User: The target is a TPM domain-containing protein from Alcaligenaceae.

Target sequence: MAGNKLINSLGITQLSGVLIKRKYFNDRAVAELESYIRESETKHKAELVVAIETLPPSGQTLSQERALEVFGRLRVWDTPLNSGVLLYINLSVRTIEIIADRGIEVSNASWQSVCSGISTHFAQKQYMIGLKKGIEEITELLAENHMEDIENPEENRLSNKPHFL

Starting nanobody, numbered sequentially: EVQLQESGGGLVQAGGSLRLSCAASGRTSRVSSYGWFRQAPGKEREFVAEIFLRLGGTYYADSVKGRFTISRDNAKNTVYLQMNSLKPEDTAVYYCAATDLYSHPYTYWGQGTQVTVSS

Backbone model:
């Protein structure tokens, strides 16, 4: 009984993330996310990276731990003003993390509020709505905290495409 | 510290249209988004539409998508909900809400305006 539950749970979890990606993140949706990220970066000096992972985390890896690893791997730290921000999503376990570099003056409470809002939409299977509203909210926080960078997109060092891991 | 005043509700026949307005006043500079919610008798309040001010993104509940349009007049601090192809199921009190992102989502609420759709 326990072995079958574990096998089915792992298989269901892997399929869940892949199925969510296939159903909700078609080429049009991905292009829409990229447009949101690009437009966001016209409003602030930060560089916003969105990473979406479809497979469950391995072993006992905590979501924040994985998000920090992704932050490093995608070189979100590699900005002239220490102004990279990662929005990390795991679709299979529905975790959301925001990791901001040292040059970003936004409180952890504000980031947690954004993550909570995204989580609420994910609980209703509103994945694209949650992500787009999350990007809106991140943009507002960045713009209001002296990260506004209107008319300076040429300094973008990180990709505007969402990263599917 | 933000006041919201809805108007434009009323009685309309099914298939008709109404346009709701929400006039915002007070300390609106911190508002990140405006939204519309509705509550039918005996039901929980439900999300209808939202517009974000910085990127201009608009978001709709599935039940109204393609029929309702949210928009904003920046100069008048007024948010609109254009409701087309109305159905009896759209009958509800409609509320305007505003978000101060440094506080919590949907921080401020209006008093509501009644929309009644007759068959």
């Amino acid at each position: 009984m326990a072995g079958n539950k574990l096998i089915n749970s792992l298989g269901i979890t892997q399929l869940s993330g892949v199925l969510i990606k296939r159903k909700y993140f078609n080429d049009r949706a991905v292009a829409e996310l990229e447009s949101y990220i690009r437009e966001s970066e016209t409003k602030h000096k930060a560089e916003l990276v969105v990473a979406i992972e479809t497979l469950p985390p391995s072993g006992q890896t905590l979501s924040q731990e994985r998000a920090l690893e992704v932050f490093g791997r995608l070189r979100v730290w590699d900005t002239p003003l220490n102004s990279g921000v990662l929005l990390y999503i795991n679709l299979s376990v529905r975790t959301i993390e925001i990791i901001a570099d040292r040059g970003i003056e936004v409180s952890n409470a504000s980031w947690q509020s954004v993550c909570s809002g995204i989580s609420t939409h994910f609980a209703q299977k509103q994945y694209m709505i949650g992500l787009k509203k999350g990007i809106e909210e991140i943009t507002e926080l960045l713009a209001e905290n002296h990260m506004e960078d209107i008319e300076n997109p040429e300094e973008n060092r990180l990709s505007n495409k969402p990263h599917f891991l | 510290e933000v006041q919201l005043q809805e108007s434009g509700g009323g009685l309309v026949q099914a298939g008709g249209s109404l346009r709701l307005s929400c006039a915002a006043s007070g300390r609106t500079s911190r508002v990140s988004s405006y939204g519309w919610f509705r509550q039918a008798p005996g039901k929980e309040r439900e999300f209808v539409a939202e517009i974000f001010l910085r990127l201009g993104g608009t978001y709709y509940a599935d039940s109204v998508k393609g029929r309702f349009t949210i928009s904003r007049d920046n100069a008048k601090n007024t948010v609109y909900l254009q409701m087309n192809s109305l159905k009896p199921e759209d009958t509800a009190v409609y509320y305007c809400a505003a978000t101060d992102l440094y506080s919590h989502p949907y921080t401020y609420w209006g008093q509501g305006t009644q929309v009644t759709v007759s068959s």

Expert: All structures and binding outcomes here are predictions, with no affinity measurements behind them.

User: The first step combines E50G, F52A and G57R in the nanobody's CDR2. What happens?

Expert: The variant is predicted to bind far worse and has no reliable pose. On the target, E50 formed a salt bridge with K133, F52 rested against K133, E136 and E137, and G57's backbone hydrogen-bonded to E136. Losing a charge pair and a ring could be costly, but the effects can't be separated.

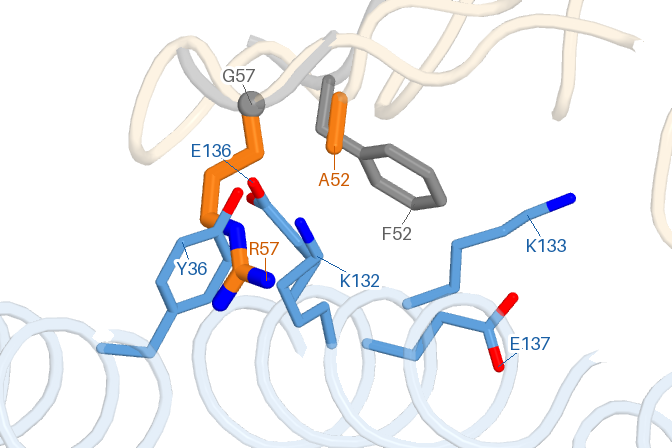
G57R and F52A overlaid on the earlier pose near target Y36, K133, E136 and E137, with old side chains gray, new ones orange and target residues blue. Throughout, dashed lines are the polar contacts of just the one model drawn; the text goes by what most predictions agree on, which may be fewer bonds.

User: What about F52S with T107Q?

Expert: Predicted binding is much worse, and no dependable pose emerges. T107 in CDR3 had no stable target contact, so suspicion falls on replacing the F52 ring with a small, polar serine.

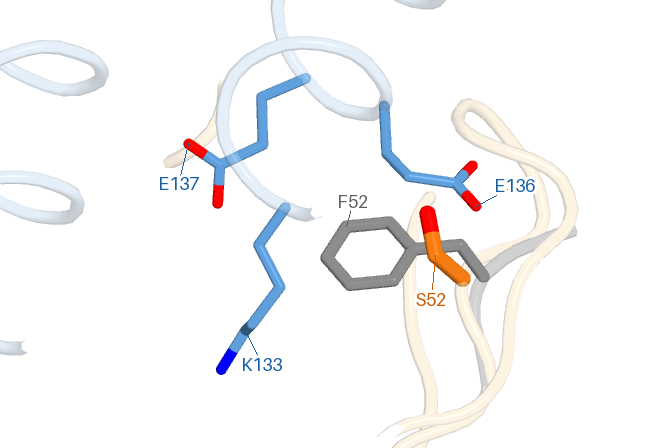
F52S overlaid on the earlier pose, beside target K133, E136 and E137.

User: And F52T with Y102F?

Expert: This pair is also predicted to bind far worse, with its placement uncertain. Y102 in CDR3 lay against target L141 and hydrogen-bonded to N145. Phenylalanine lacks the hydroxyl, while threonine offers less surface than F52, so either could matter.

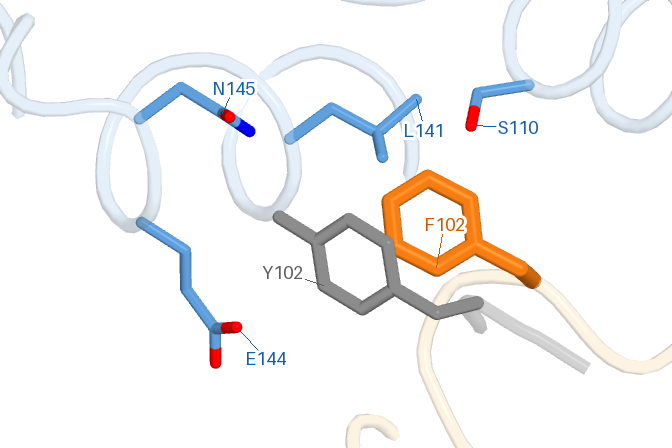
Y102F overlaid on the earlier pose, near target L141, E144 and N145.

User: What do D100R and L101R do in CDR3?

Expert: They make predicted binding far worse, leaving no trustworthy pose. D100 had no lasting target contact, whereas L101 nestled against target E137, E140 and L141. Arginine might seem suited to those glutamates, but leucine may fit their carbon stems and L141 better.

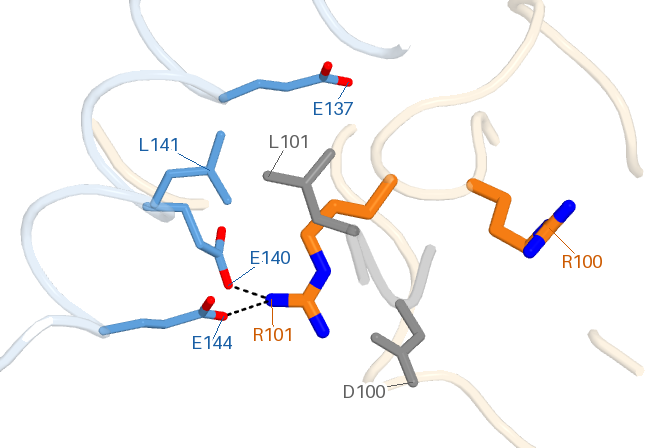
L101R and D100R, with target E137, E140, L141 and E144.

User: How do F52L, L101A and P105D fare?

Expert: Much worse binding is predicted, without a settled pose. CDR3's P105 only grazed target S113. The other substitutions shrink hydrophobic side chains at the interface, a plausible but unisolated cause.

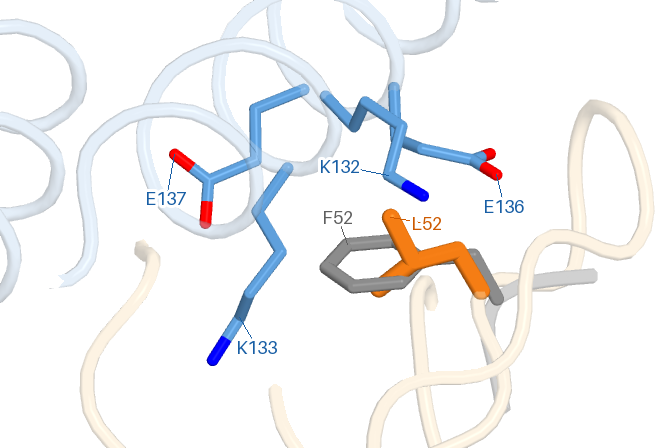
F52L overlaid on the earlier pose, near target K133, E136 and E137.

User: What about S33R in CDR1?

Expert: It is predicted to bind better and becomes the best design so far. S33 made no consistent contact, but the longer, positive arginine forms a salt bridge with target E137. Nearby, the binder's R54 gains packing against E140 and L101 against E144. F52 and L101 leave E137, and Y102 loses its hydrogen bond to N145. The new charge pair probably outweighs those losses.

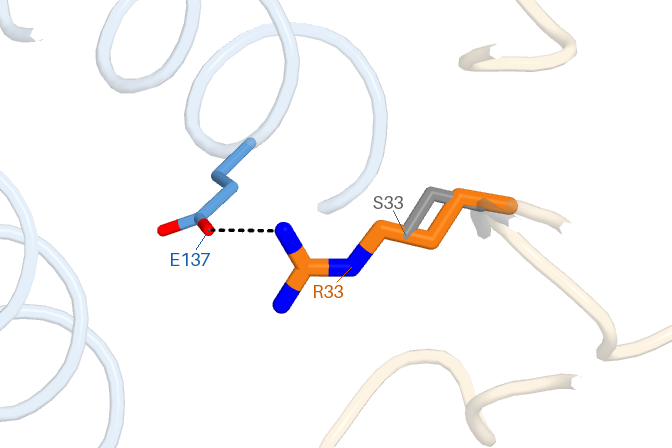
S33R beside target E137.

User: With R33 kept, what does S103F do?

Expert: Predicted binding becomes far worse, and the pose is unreliable. S103 in CDR3 had no persistent target contact, so the contacts don't explain this. A bulky ring may crowd the interface or disturb the loop.

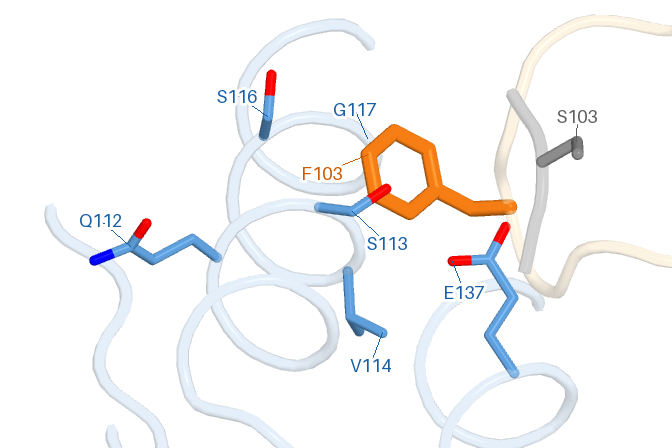
S103F overlaid on the earlier pose, near target S113, V114, G117 and E137.

User: Next come D100R, Y102G and P105D together. What is the result?

Expert: The combination is predicted to bind better, and all three join R33 in the best design so far. Positions 100 and 105 have no stable target contact before or after. Y102 leaned on target L141, whereas glycine only brushes S110, S113 and L141.

Elsewhere, the backbones of the binder's L53 and H104 gain hydrogen bonds to target E140 and S113, respectively. F52 regains E137, while R54 leaves K43. The loops may settle more closely, though this step can't credit any one substitution. It does show that D100R and P105D, both seen in poorer variants, can be tolerated.

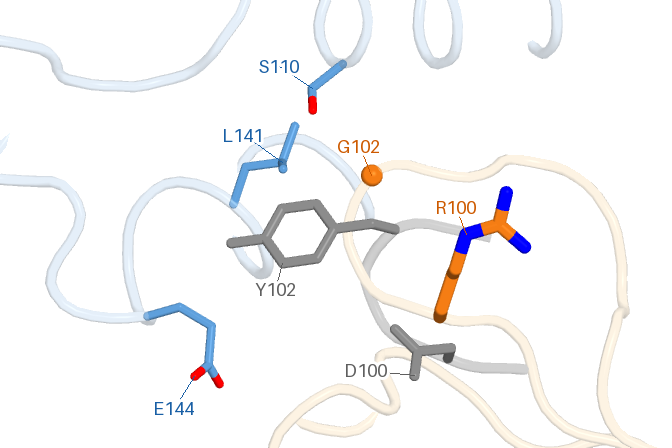
Y102G and D100R, with target S110, L141 and E144.

User: What follows from F52L, L55R and G57T?

Expert: That variant is predicted to bind far worse, with no convincing pose. L55 sat among target Y36, E39, S40, K43, E136 and T139, where a charged tip may fit poorly. Losing the F52 ring or restricting G57's backbone could also contribute.

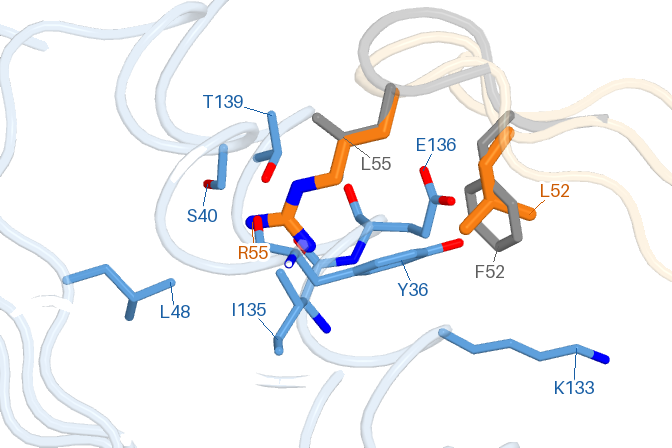
L55R and F52L overlaid on the earlier pose, near target Y36, S40, K133, E136 and T139.

User: What if G102Y restores the tyrosine?

Expert: The prediction is for much worse binding. Tyrosine presses against target L141 and E144, which glycine hardly reached, and L55's backbone gains a hydrogen bond to E136. However, F52 leaves E137, and the L53 and R54 backbones lose their hydrogen bonds to E140. In this background, the ring seems to keep CDR2 from seating well.

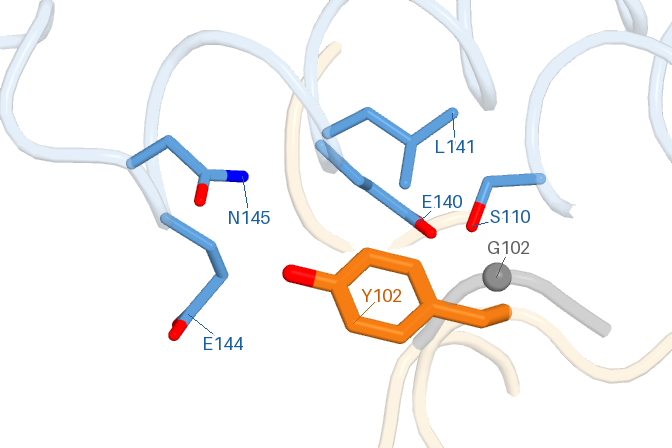
G102Y near target E140, L141, E144 and N145.

User: How about F52G, L53E and Y59L?

Expert: These CDR2 substitutions are predicted to bind far worse, and no pose is credible. Y59 hydrogen-bonded to target Y36 and lay along K132 and K133. Two aromatic rings disappear, and L53E puts a negative charge where the backbone met target E140. Any of these could hurt.

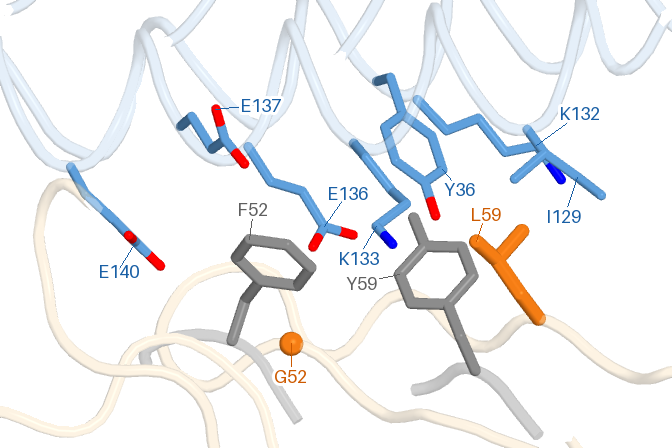
Y59L and F52G, with target Y36, K132, K133, E136 and E137.

User: And G57W with H104F?

Expert: Far worse binding is predicted. G57's backbone hydrogen bond to target E136 gives way to tryptophan packing against Y36 and K132. H104 touched G117 and hydrogen-bonded to S113 and E137, while phenylalanine only packs, against V114, G117, K133 and E137. The binder's L55 also leaves S40, and Y59 loses its bond to Y36. Added bulk apparently fails to repay the lost hydrogen bonds.

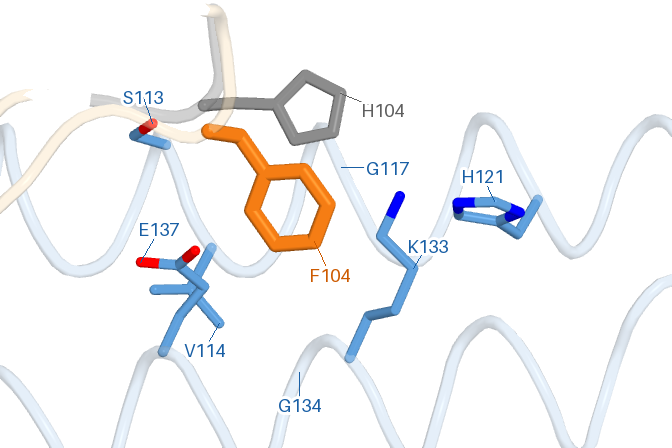
H104F near target S113, V114, G117, K133 and E137.

User: What does F52H do alone?

Expert: It is predicted to bind much worse. Histidine keeps contact with target E136 and hydrogen-bonds to E140, but gives up K133 and E137. Although L55's backbone gains a bond to E136, L53 and R54 lose their backbone bonds to E140, and R54 its salt bridge there. Phenylalanine's larger, nonpolar ring probably holds CDR2 in position, which fits the other replacements tried here.

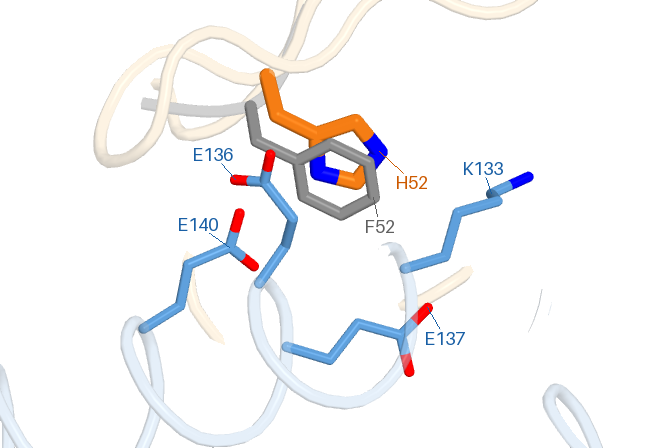
F52H with target K133, E136, E137 and E140.

User: What about L101Y with H104K?

Expert: Predicted binding is far worse for this pair. Tyrosine keeps L101's contacts with target E140 and E144 but misses L141. Lysine forms a salt bridge with E137 but abandons S113 and G117. F52 shifts from E137 to E140, Y59 reaches I129, and the L53 and R54 backbone bonds to E140 vanish. A new salt bridge seems insufficient when the surrounding fit suffers.

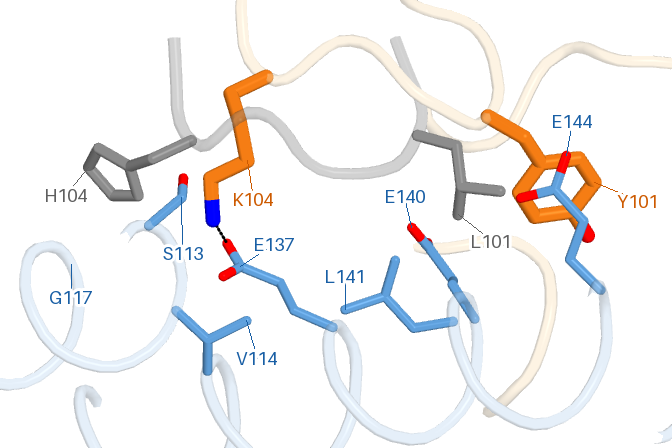
H104K and L101Y, with target S113, G117, E137, E140 and L141.

User: And H104Q?

Expert: This substitution is predicted to bind better and enters the best design so far. Like histidine, glutamine touches target G117 and hydrogen-bonds to E137. It also fits against S113, hydrogen-bonding to both its backbone and side chain. A flexible amide that donates and accepts hydrogen bonds probably suits this polar patch. Meanwhile, Y59 loses its bond to Y36 and picks up I129.

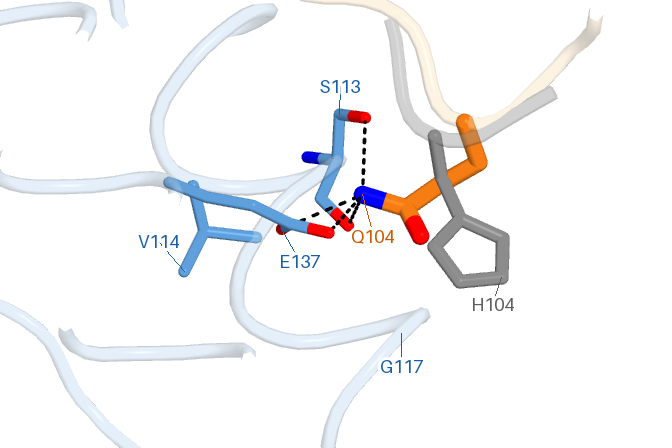
H104Q near target S113, V114, G117 and E137.

User: With Q104 kept, how does L55R do alone?

Expert: It is predicted to bind far worse, and no reliable pose remains. L55 filled a niche lined by target Y36, E39, S40, K43, I135, E136 and T139. Despite the glutamates, this site seems to need nonpolar packing and may not accommodate a long, charged side chain.

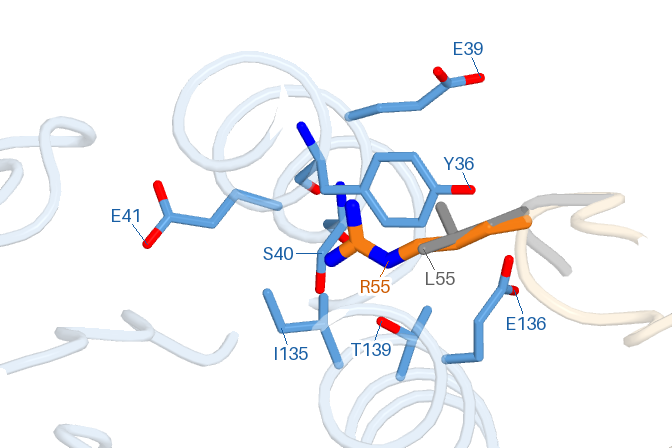
L55R overlaid on the earlier pose, near target Y36, E39, S40, I135, E136 and T139.

User: What happens with L55M and Y59F?

Expert: Better binding is predicted, so both are carried forward. Methionine, flexible and nonpolar, keeps leucine's contacts except target K43. Y59 lay against I129 and K133, and phenylalanine now meets K132, K133 and E136. The tyrosine had already lost its hydrogen bond to Y36, so its hydroxyl may have been dispensable. The binder's R54 loses contact with T139. Neither substitution can claim the gain alone.

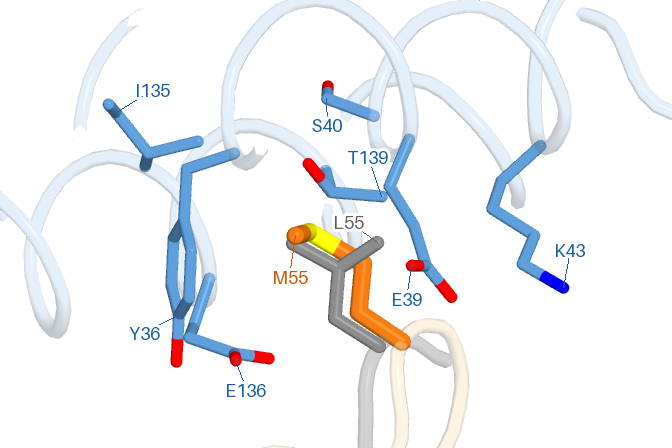
L55M among target Y36, E39, S40, K43, I135, E136 and T139.

User: Which design is best overall?

Expert: The one carrying S33R, L55M, Y59F, D100R, Y102G, H104Q and P105D. It is predicted to bind far better than the start, with a confidently modelled interface.

Final sequence: EVQLQESGGGLVQAGGSLRLSCAASGRTSRVSRYGWFRQAPGKEREFVAEIFLRMGGTFYADSVKGRFTISRDNAKNTVYLQMNSLKPEDTAVYYCAATRLGSQDYTYWGQGTQVTVSS

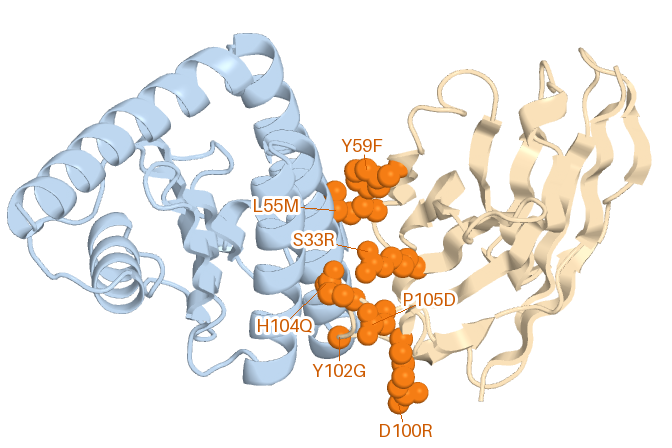
The final complex, with the target pale blue, the binder pale orange and side chains that differ from the start as orange spheres.

User: What does this target want from a binder?

Expert: The predictions favor charge pairs and snug nonpolar packing along the target helix bearing K133, E136, E137 and E140. The binder's R33 pairs with E137, R54 with E140 and E144, and E50 with K133. The backbones of L53 and R54 hydrogen-bond to E140, and that of G57 to E136.

For packing, they favor phenylalanine at binder position 52, methionine or leucine at 55, an aromatic ring at 59 and leucine at 101, though 59 and 101 were never varied alone. In CDR3, they prefer glycine at 102 and glutamine at 104, both hydrogen-bonding to target S113.

They argue against replacing F52, putting arginine at 55, adding a bulky ring at 102 or 103, and gaining new contacts at the expense of the backbone hydrogen bonds to target E140.